# Side-chain substitutions in a minibinder against GldH

The target is the gliding motility lipoprotein GldH from Weeksellaceae.

Target sequence: MMRKTFALLLLSALSIACRSGGDAVAVNAVDSSWPSPVVQRFTLEVKDAGTPKNIIFVVRNNNDYPYSNLFLITDLHKTGENRHETDTLNYVMARPDGAWLGQGFGKVKEIDFLYRHNFVFPSNGTYILDIRHGMRQNPLPGIEDIGLKIESVKP

Starting binder sequence: DPEEEELVQETMEELVEEAKKGPEEAVKLAKKRLKQIKSPRNKFMIVSFFWVQTGGNLDALDELMQ

Co-folded model of the target and the binder:
């Protein structure tokens, strides 16, 4: 095998099936070392387009995280289309006194961040949501997991 | 805008305290501050922080976004 260095980008990619009336959760392990060019990828299989959703990031951090905020750079597109919806989002992780906003027992805290409220996928198909960090430190320590929850908005 | 950034920070500190009183108080504060904030990015940050402070309260979020 002459070109083993062409190994696939294998940071966990989880598929989320979007269904009417159902919720979905997926989590990528980051393991407290997140290089700036490394994408956390979520593949969304949308079968109920037109139904509004709330899209929520689940972030788990430990005490090695050195900042009170987290910049996330997001890229959402449907496979086969060239249009990308990109954002740079500034999420608060801690109070000014350093207390984590996340909840949990022990050293790892979990926080839910709103990404989209009442979002409507325009058509059925496969969507890719890519997330990178926008912090200046590379690799970024202290993030254990990045997850995605999609919740149906009840009429 | 450094003045708007300071208002955003103050609003988040206030939301911590108002949310302890109940979701209605948090909504009232957030609505008032969102009228003063012009940047869509800063509005998003306040709404996102409100969501955290209310424990993911969907009724409160819907009321805020009316």
């Amino acid at each position: 095998m002459m070109r083993k260095t062409f190994a696939l980008l294998l940071l966990s990619a989880l598929s989320i099936a979007c269904r009417s009336g159902g919720d979905a959760v997926a989590v990528n392990a980051v393991d407290s070392s997140w290089p700036s060019p490394v994408v956390q990828r979520f593949t969304l299989e949308v079968k109920d387009a037109g139904t509004p959703k709330n899209i929520i990031f689940v972030v788990r951090n430990n005490n090695d995280y050195p900042y009170s905020n987290l910049f996330l750079i997001t890229d959402l597109h449907k496979t086969g289309e060239n249009r990308h919806e990109t954002d740079t989002l500034n999420y608060v992780m801690a109070r000014p006194d350093g207390a984590w906003l996340g909840q949990g027992f022990g050293k790892v805290k979990e926080i839910d961040f709103l990404y989209r409220h009442n979002f409507v996928f325009p058509s059925n198909g496969t969507y890719i949501l890519d997330i990178r960090h926008g912090m200046r430190q590379n690799p970024l320590p202290g993030i254990e997991d990045i997850g995605l929850k999609i919740e149906s908005v009840k009429p | 805008d450094p003045e708007e950034e300071e208002l955003v920070q103050e609003t988040m500190e206030e939301l911590v305290e108002e949310a302890k009183k109940g979701p209605e108080e948090a909504v009232k504060l957030a609505k008032k501050r969102l009228k003063q904030i012009k940047s869509p990015r800063n509005k998003f940050m306040i709404v996102s922080f409100f969501w955290v402070q209310t424990g993911g309260n969907l009724d409160a979020l819907d009321e805020l976004m009316q």

All structures and binding outcomes here are computational predictions, and none has been measured.

## Helix 3 near the target's V92 and L101

The F49N variant of the binder is predicted to lose affinity relative to the starting design. F49, on the binder's third helix, lies against the target's V92 and L101, bridging a strand and a loop. With asparagine there, the complex cannot be modelled reliably, so there are no new contacts to inspect. The likely trouble is that a short, polar amide cannot cover two aliphatic side chains as a phenyl ring does. The starting design remains the incumbent, the one to beat.

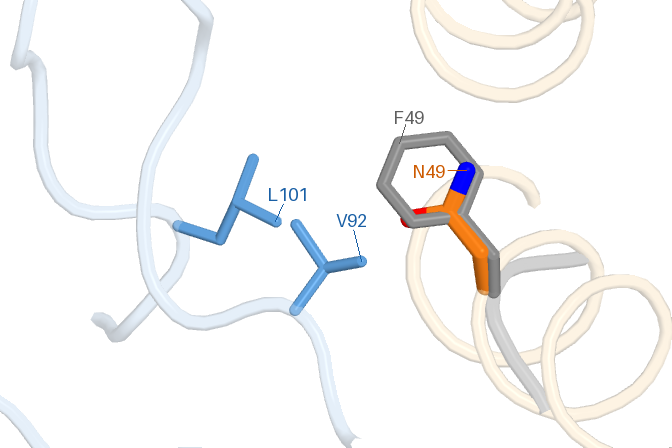
F49N beside the target's V92 and L101, with the old side chain in gray, the new one in orange and target residues in blue. Dashes in these pictures mark polar contacts in a single prediction; only those that persist from model to model count as bonds in the text.

For Q53R, one helical turn along, the computed verdict is a loss. Q53 only grazes the target's L101, and the arginine design has no dependable placement on the target. So light a contact does not explain the result, though a positive charge may be unwelcome near a leucine and the target's own R95. The incumbent keeps its glutamine.

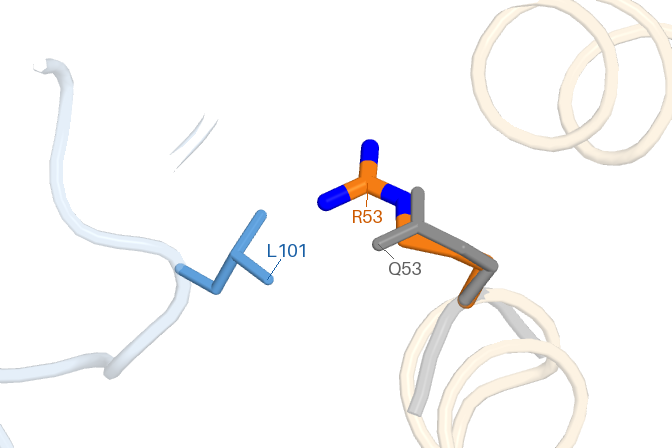
Q53R on the binder, with the target's L101.

## Along the target's T88 to Y91 strand

R41Q, compared with the incumbent, is predicted to enhance affinity for the target. Position 41 sits early in helix 3, and both arginine and glutamine merely brush the target's T88. The contacts therefore offer no clear reason for the gain, although shedding a long, charged side chain at the rim may help. R41Q is carried forward.

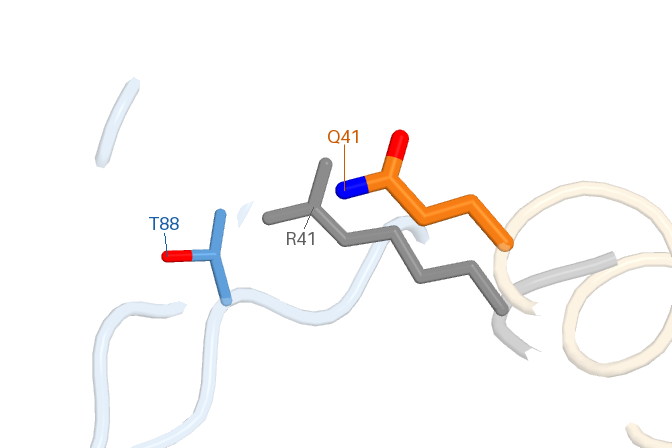
R41Q on the binder, next to the target's T88.

The F44V variant is expected to lose affinity. In the incumbent, F44 of helix 3 spreads across the target's L89, N90 and Y91, while the valine design yields no trustworthy model of the complex. Valine is probably too short to reach along that strand, and its branched beta carbon is also a poor fit for a helix. The substitution is dropped.

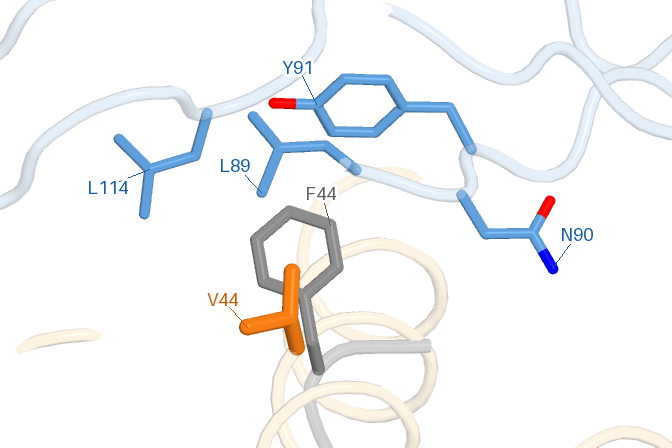
F44V with the target's L89, N90, Y91 and L114.

For F44Q, the predicted verdict is a gain. Glutamine keeps the contact with the target's L89, gives up the ring's packing against Y91, and makes a hydrogen bond to the backbone of N90. Elsewhere, the binder's Q41 now bonds to the backbone of the target's T88, and the binder's M65 settles against the target's H117.

This strand appears to offer backbone groups that an amide can satisfy, and that seems to be worth more than aromatic coverage. It also suggests that valine's problem is removing the ring while supplying nothing in return. The incumbent now carries R41Q and F44Q.

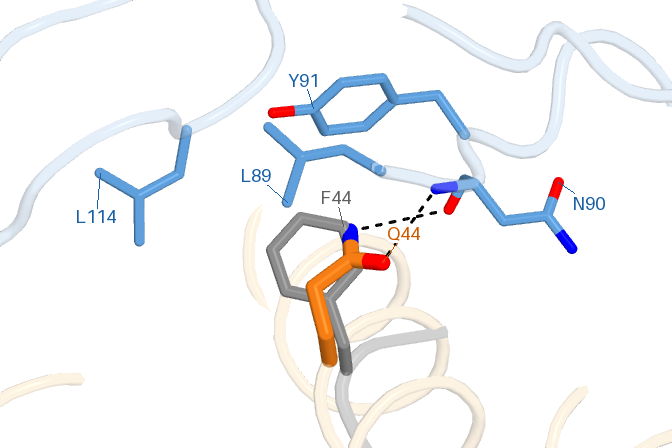
F44Q with the target's L89, N90, Y91 and L114.

## Around the target's L89, Y91 and L114

S48N together with L58E is predicted to leave affinity about where the incumbent has it. On helix 3, S48 touches the target's Y91; asparagine keeps that contact, adds F113 and bonds to the backbone of L114. On helix 4, L58 hardly reaches the target's N54, whereas glutamate forms a hydrogen bond with it.

Polar groups must give up water to make such bonds, which may cancel the benefit. The two substitutions could also offset each other, and this design cannot separate them. Neither is kept.

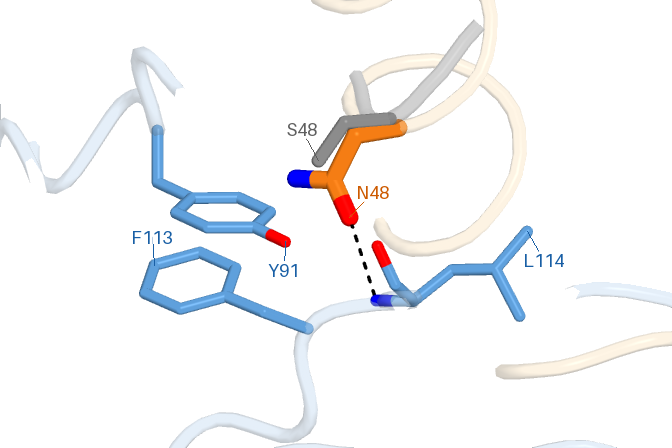
S48N with the target's Y91, F113 and L114.

The Q44H variant loses affinity in the prediction. Histidine rests against the target's L89 and Y91, but the bond to the N90 backbone disappears, as does the one from the binder's Q41 to the target's T88. An imidazole can make hydrogen bonds, so polarity alone seems insufficient. The rigid ring presumably cannot put a donor or acceptor where the flexible glutamine does, and Q44 stays.

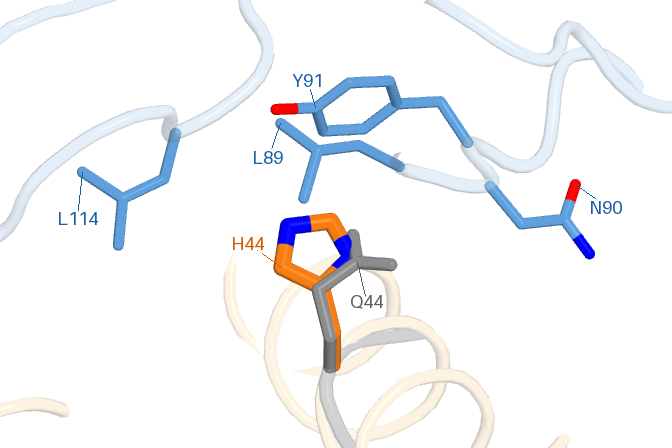
Q44H with the target's L89, N90, Y91 and L114.

With Q44W, the computed verdict is a loss. Tryptophan retains the target's L89 and reaches over to L114 and Y115, but makes no bond to the N90 backbone. The binder also loses the bond from Q41 to the target's T88 and the packing of W51 against the target's I56. The indole's extra surface apparently fails to pay for these losses, so the incumbent stands.

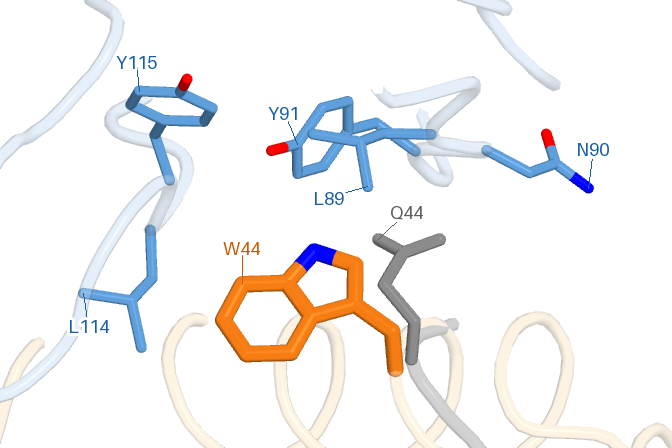
Q44W among the target's L89, N90, Y91, L114 and Y115.

E13Y combined with Q44V is predicted to reduce affinity sharply against the incumbent. E13, on helix 1, makes only glancing contact with P96 in a target loop, while Q44 supplies the packing against L89 and the bond to N90. No reliable bound arrangement emerges for the pair. Valine cannot make that side-chain hydrogen bond and has already fared poorly here, making it a reasonable suspect, but the tyrosine's share is unknown. Both are discarded.

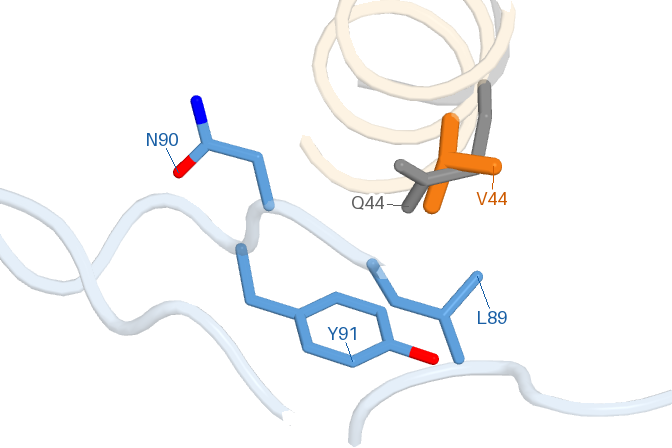
Q44V with the target's L89, N90 and Y91.

## The nonpolar surface at V92, L101 and L114 of the target

The M45A variant is predicted to lose a great deal of affinity. M45 extends from helix 3 to lie across the target's N90 and V92. Alanine retains only a faint contact with N90 and none with V92, probably leaving a gap over the strand. Since this is a single substitution, it marks the side chain at 45 as an important part of the modelled interface. Methionine is retained.

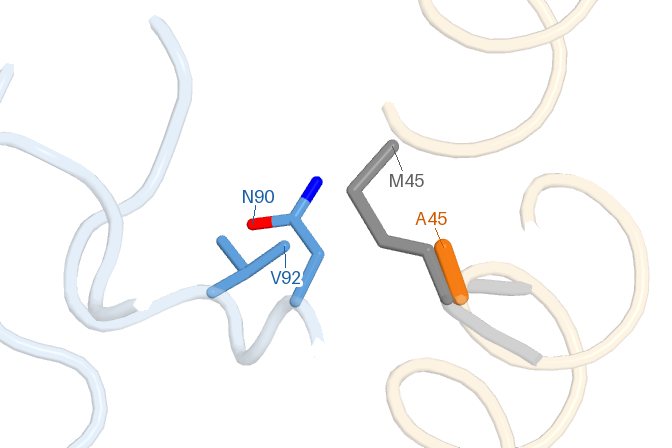
M45A with the target's N90 and V92.

For W51I with L61V, the computed verdict is a heavy loss. In the incumbent, W51 on helix 3 contacts the target's I56 and L114, and L61 on helix 4 contacts L114 and H117, so the two share the job of covering L114. The new design cannot be placed on the target with confidence. Both replacements are smaller and beta-branched, and they may uncover this patch or unsettle the helices, but neither can be blamed individually. The incumbent is unchanged.

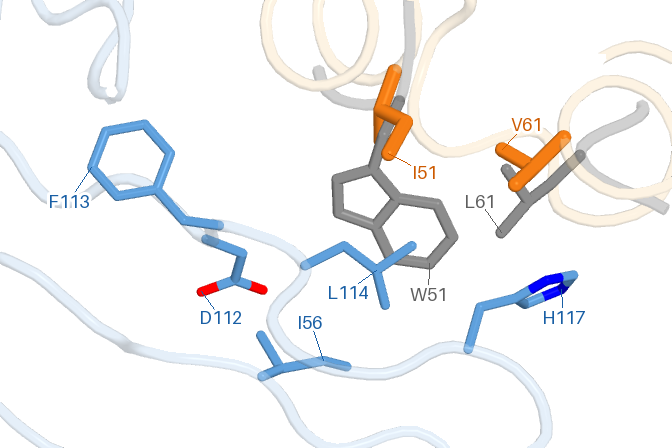
W51I and L61V with the target's I56, D112, F113, L114 and H117.

Q53I, set against the incumbent, is predicted to enhance affinity. Isoleucine skims the target's L101 just as glutamine does, and the bond from the binder's Q41 to the target's T88 is actually lost, so the contacts do not account for the gain. Across the designs, isoleucine does better than glutamine and arginine does worse, which suggests a preference for a nonpolar residue beside this loop. Q53I joins R41Q and F44Q in the incumbent.

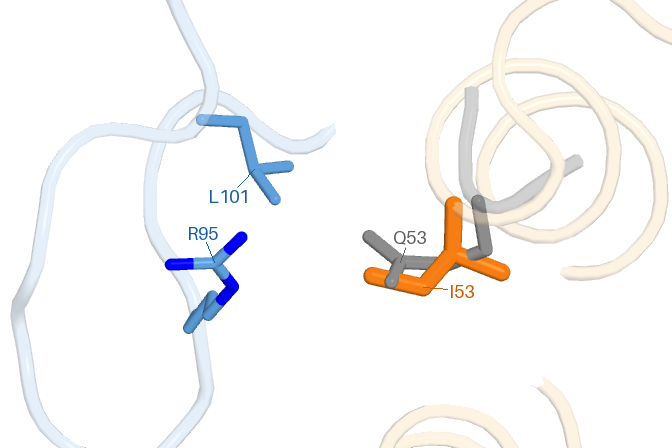
Q53I with the target's R95 and L101.

The M45L variant is expected to keep about the same affinity. Leucine covers the target's N90 and V92 as methionine does, although the binder's M12 loses its own contact with V92. Taken with the alanine result, this implies that position 45 needs hydrophobic bulk and reach, with no special requirement for sulfur. Leucine brings no clear advantage and is not adopted.

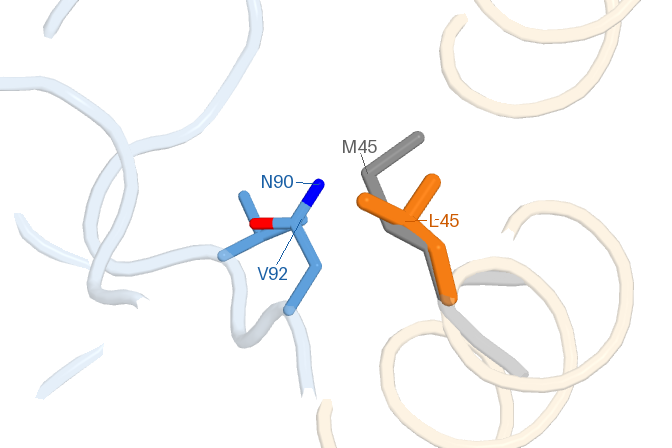
M45L with the target's N90 and V92.

## Helix 3 across the target's Y91 and F113 strands

For S48Y, the predicted verdict is a large loss. Serine sits against the target's Y91 in the middle of the helix 3 contact face, and the tyrosine design gives no credible docked structure. Crowding is the natural inference: asparagine is accommodated here in the earlier paired design, but a phenol ring may hold the helix away from the strands. S48 remains.

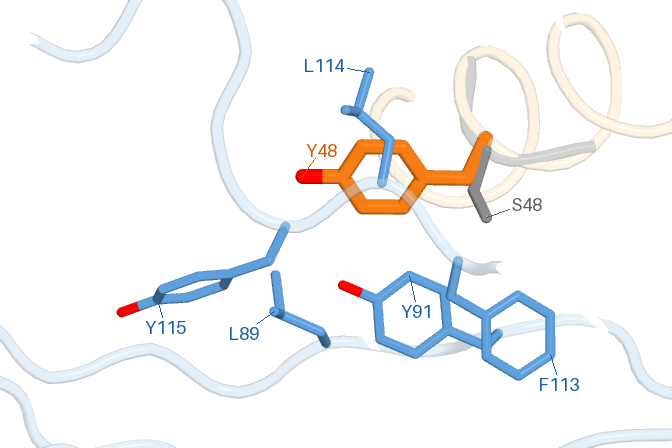
S48Y among the target's L89, Y91, F113, L114 and Y115.

Q44W, now made in the incumbent that carries I53, is predicted to reduce affinity. This time tryptophan contacts the target's L89, Y91, L114 and Y115 and even forms a hydrogen bond with Y91, but it again forfeits the bond to the N90 backbone. This incumbent has no bond between Q41 and the target's T88 to lose, which strengthens the case that glutamine's own backbone bond is what matters. Q44 is kept.

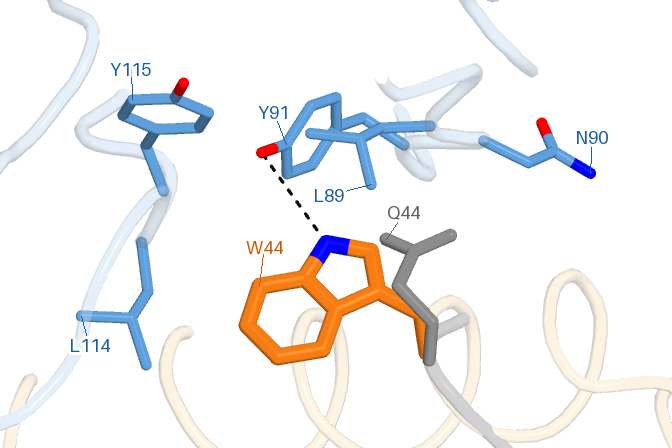
Q44W with the target's L89, N90, Y91, L114 and Y115.

The variant with both M45L and V52Q roughly keeps its predicted affinity. L45 again covers the target's N90 and V92. V52 lies against the target's L101, I111 and F113, whereas glutamine keeps only I111 and adds a hydrogen bond to the backbone of D112. The binder's W51 gains contact with D112, while its M12 and L61 lose the target's V92 and L114, respectively.

Because M45L alone is about neutral, V52Q looks like an even exchange of nonpolar packing for a backbone bond. Neither substitution goes forward.

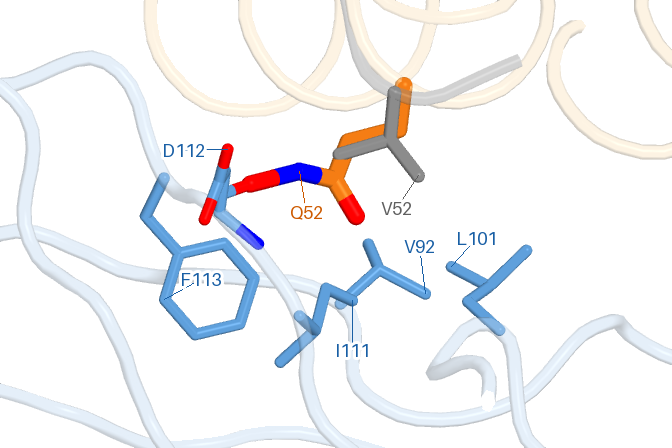
V52Q with the target's V92, L101, I111, D112 and F113.

## The flanking helices 1 and 4

For M12L with L61Y, the computed verdict is a gain. On helix 1, M12 contacts the target's V92, while leucine lies against P96 in the loop instead. On helix 4, tyrosine keeps the same target partners as L61, namely L114 and H117. The binder's Q41 recovers its bond to the target's T88 backbone, and W51 gains packing against the target's D112.

An aromatic ring may cover the leucine and histidine more fully, and leucine suits the nonpolar ring of a proline, but the credit belongs to the pair. Both substitutions are carried forward.

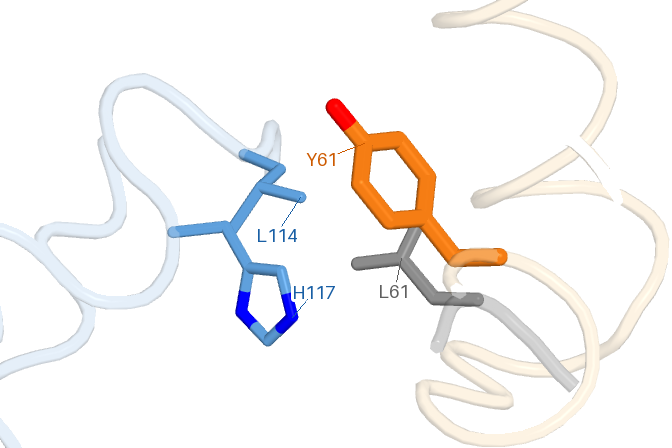
L61Y with the target's L114 and H117.

## The whole interface

The best design overall carries M12L, R41Q, F44Q, Q53I and L61Y. It is predicted to bind far better than the starting design, and its interface is modelled with confidence.

Final binder sequence: DPEEEELVQETLEELVEEAKKGPEEAVKLAKKRLKQIKSPQNKQMIVSFFWVITGGNLDAYDELMQ

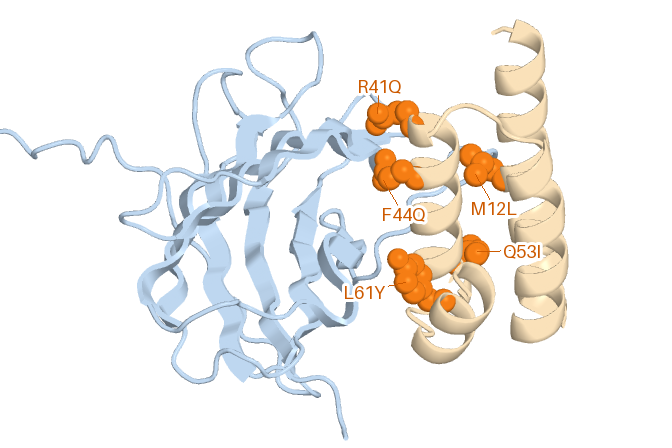
The whole final complex, with the target in pale blue, the binder in pale orange and the side chains that differ from the start as orange spheres.

The predictions favor a binder whose third helix carries most of the interface, with neutral amides facing the target's T88 to N90 backbone. Glutamine at 44 is the clearest preference, ranking above phenylalanine, valine, histidine and tryptophan, probably because it reaches the backbone of N90. Glutamine is also preferred to arginine at 41, although its bond to T88 comes and goes.

Farther along that helix, they favor mostly nonpolar side chains: methionine or leucine at 45 over the target's N90 and V92, phenylalanine at 49 across V92 and L101, and isoleucine at 53 beside L101. Position 48, against the target's Y91, is best kept small, while 52 appears to accept either valine or glutamine. The best design covers the target's L114 with W51 and Y61, meets H117 with L58, Y61 and a hydrogen bond from D62, and lays L12, E13 and V16 along the target's R95 and P96. The evidence for positions 12, 51 and 61 comes only from paired substitutions.

The predictions argue against alanine at 45, a short polar residue at 49, a large ring at 48, arginine at 53, and shrinking 51 and 61 together. They also argue against trading the backbone bond at 44 for a bulkier side chain, even one that touches more of the target.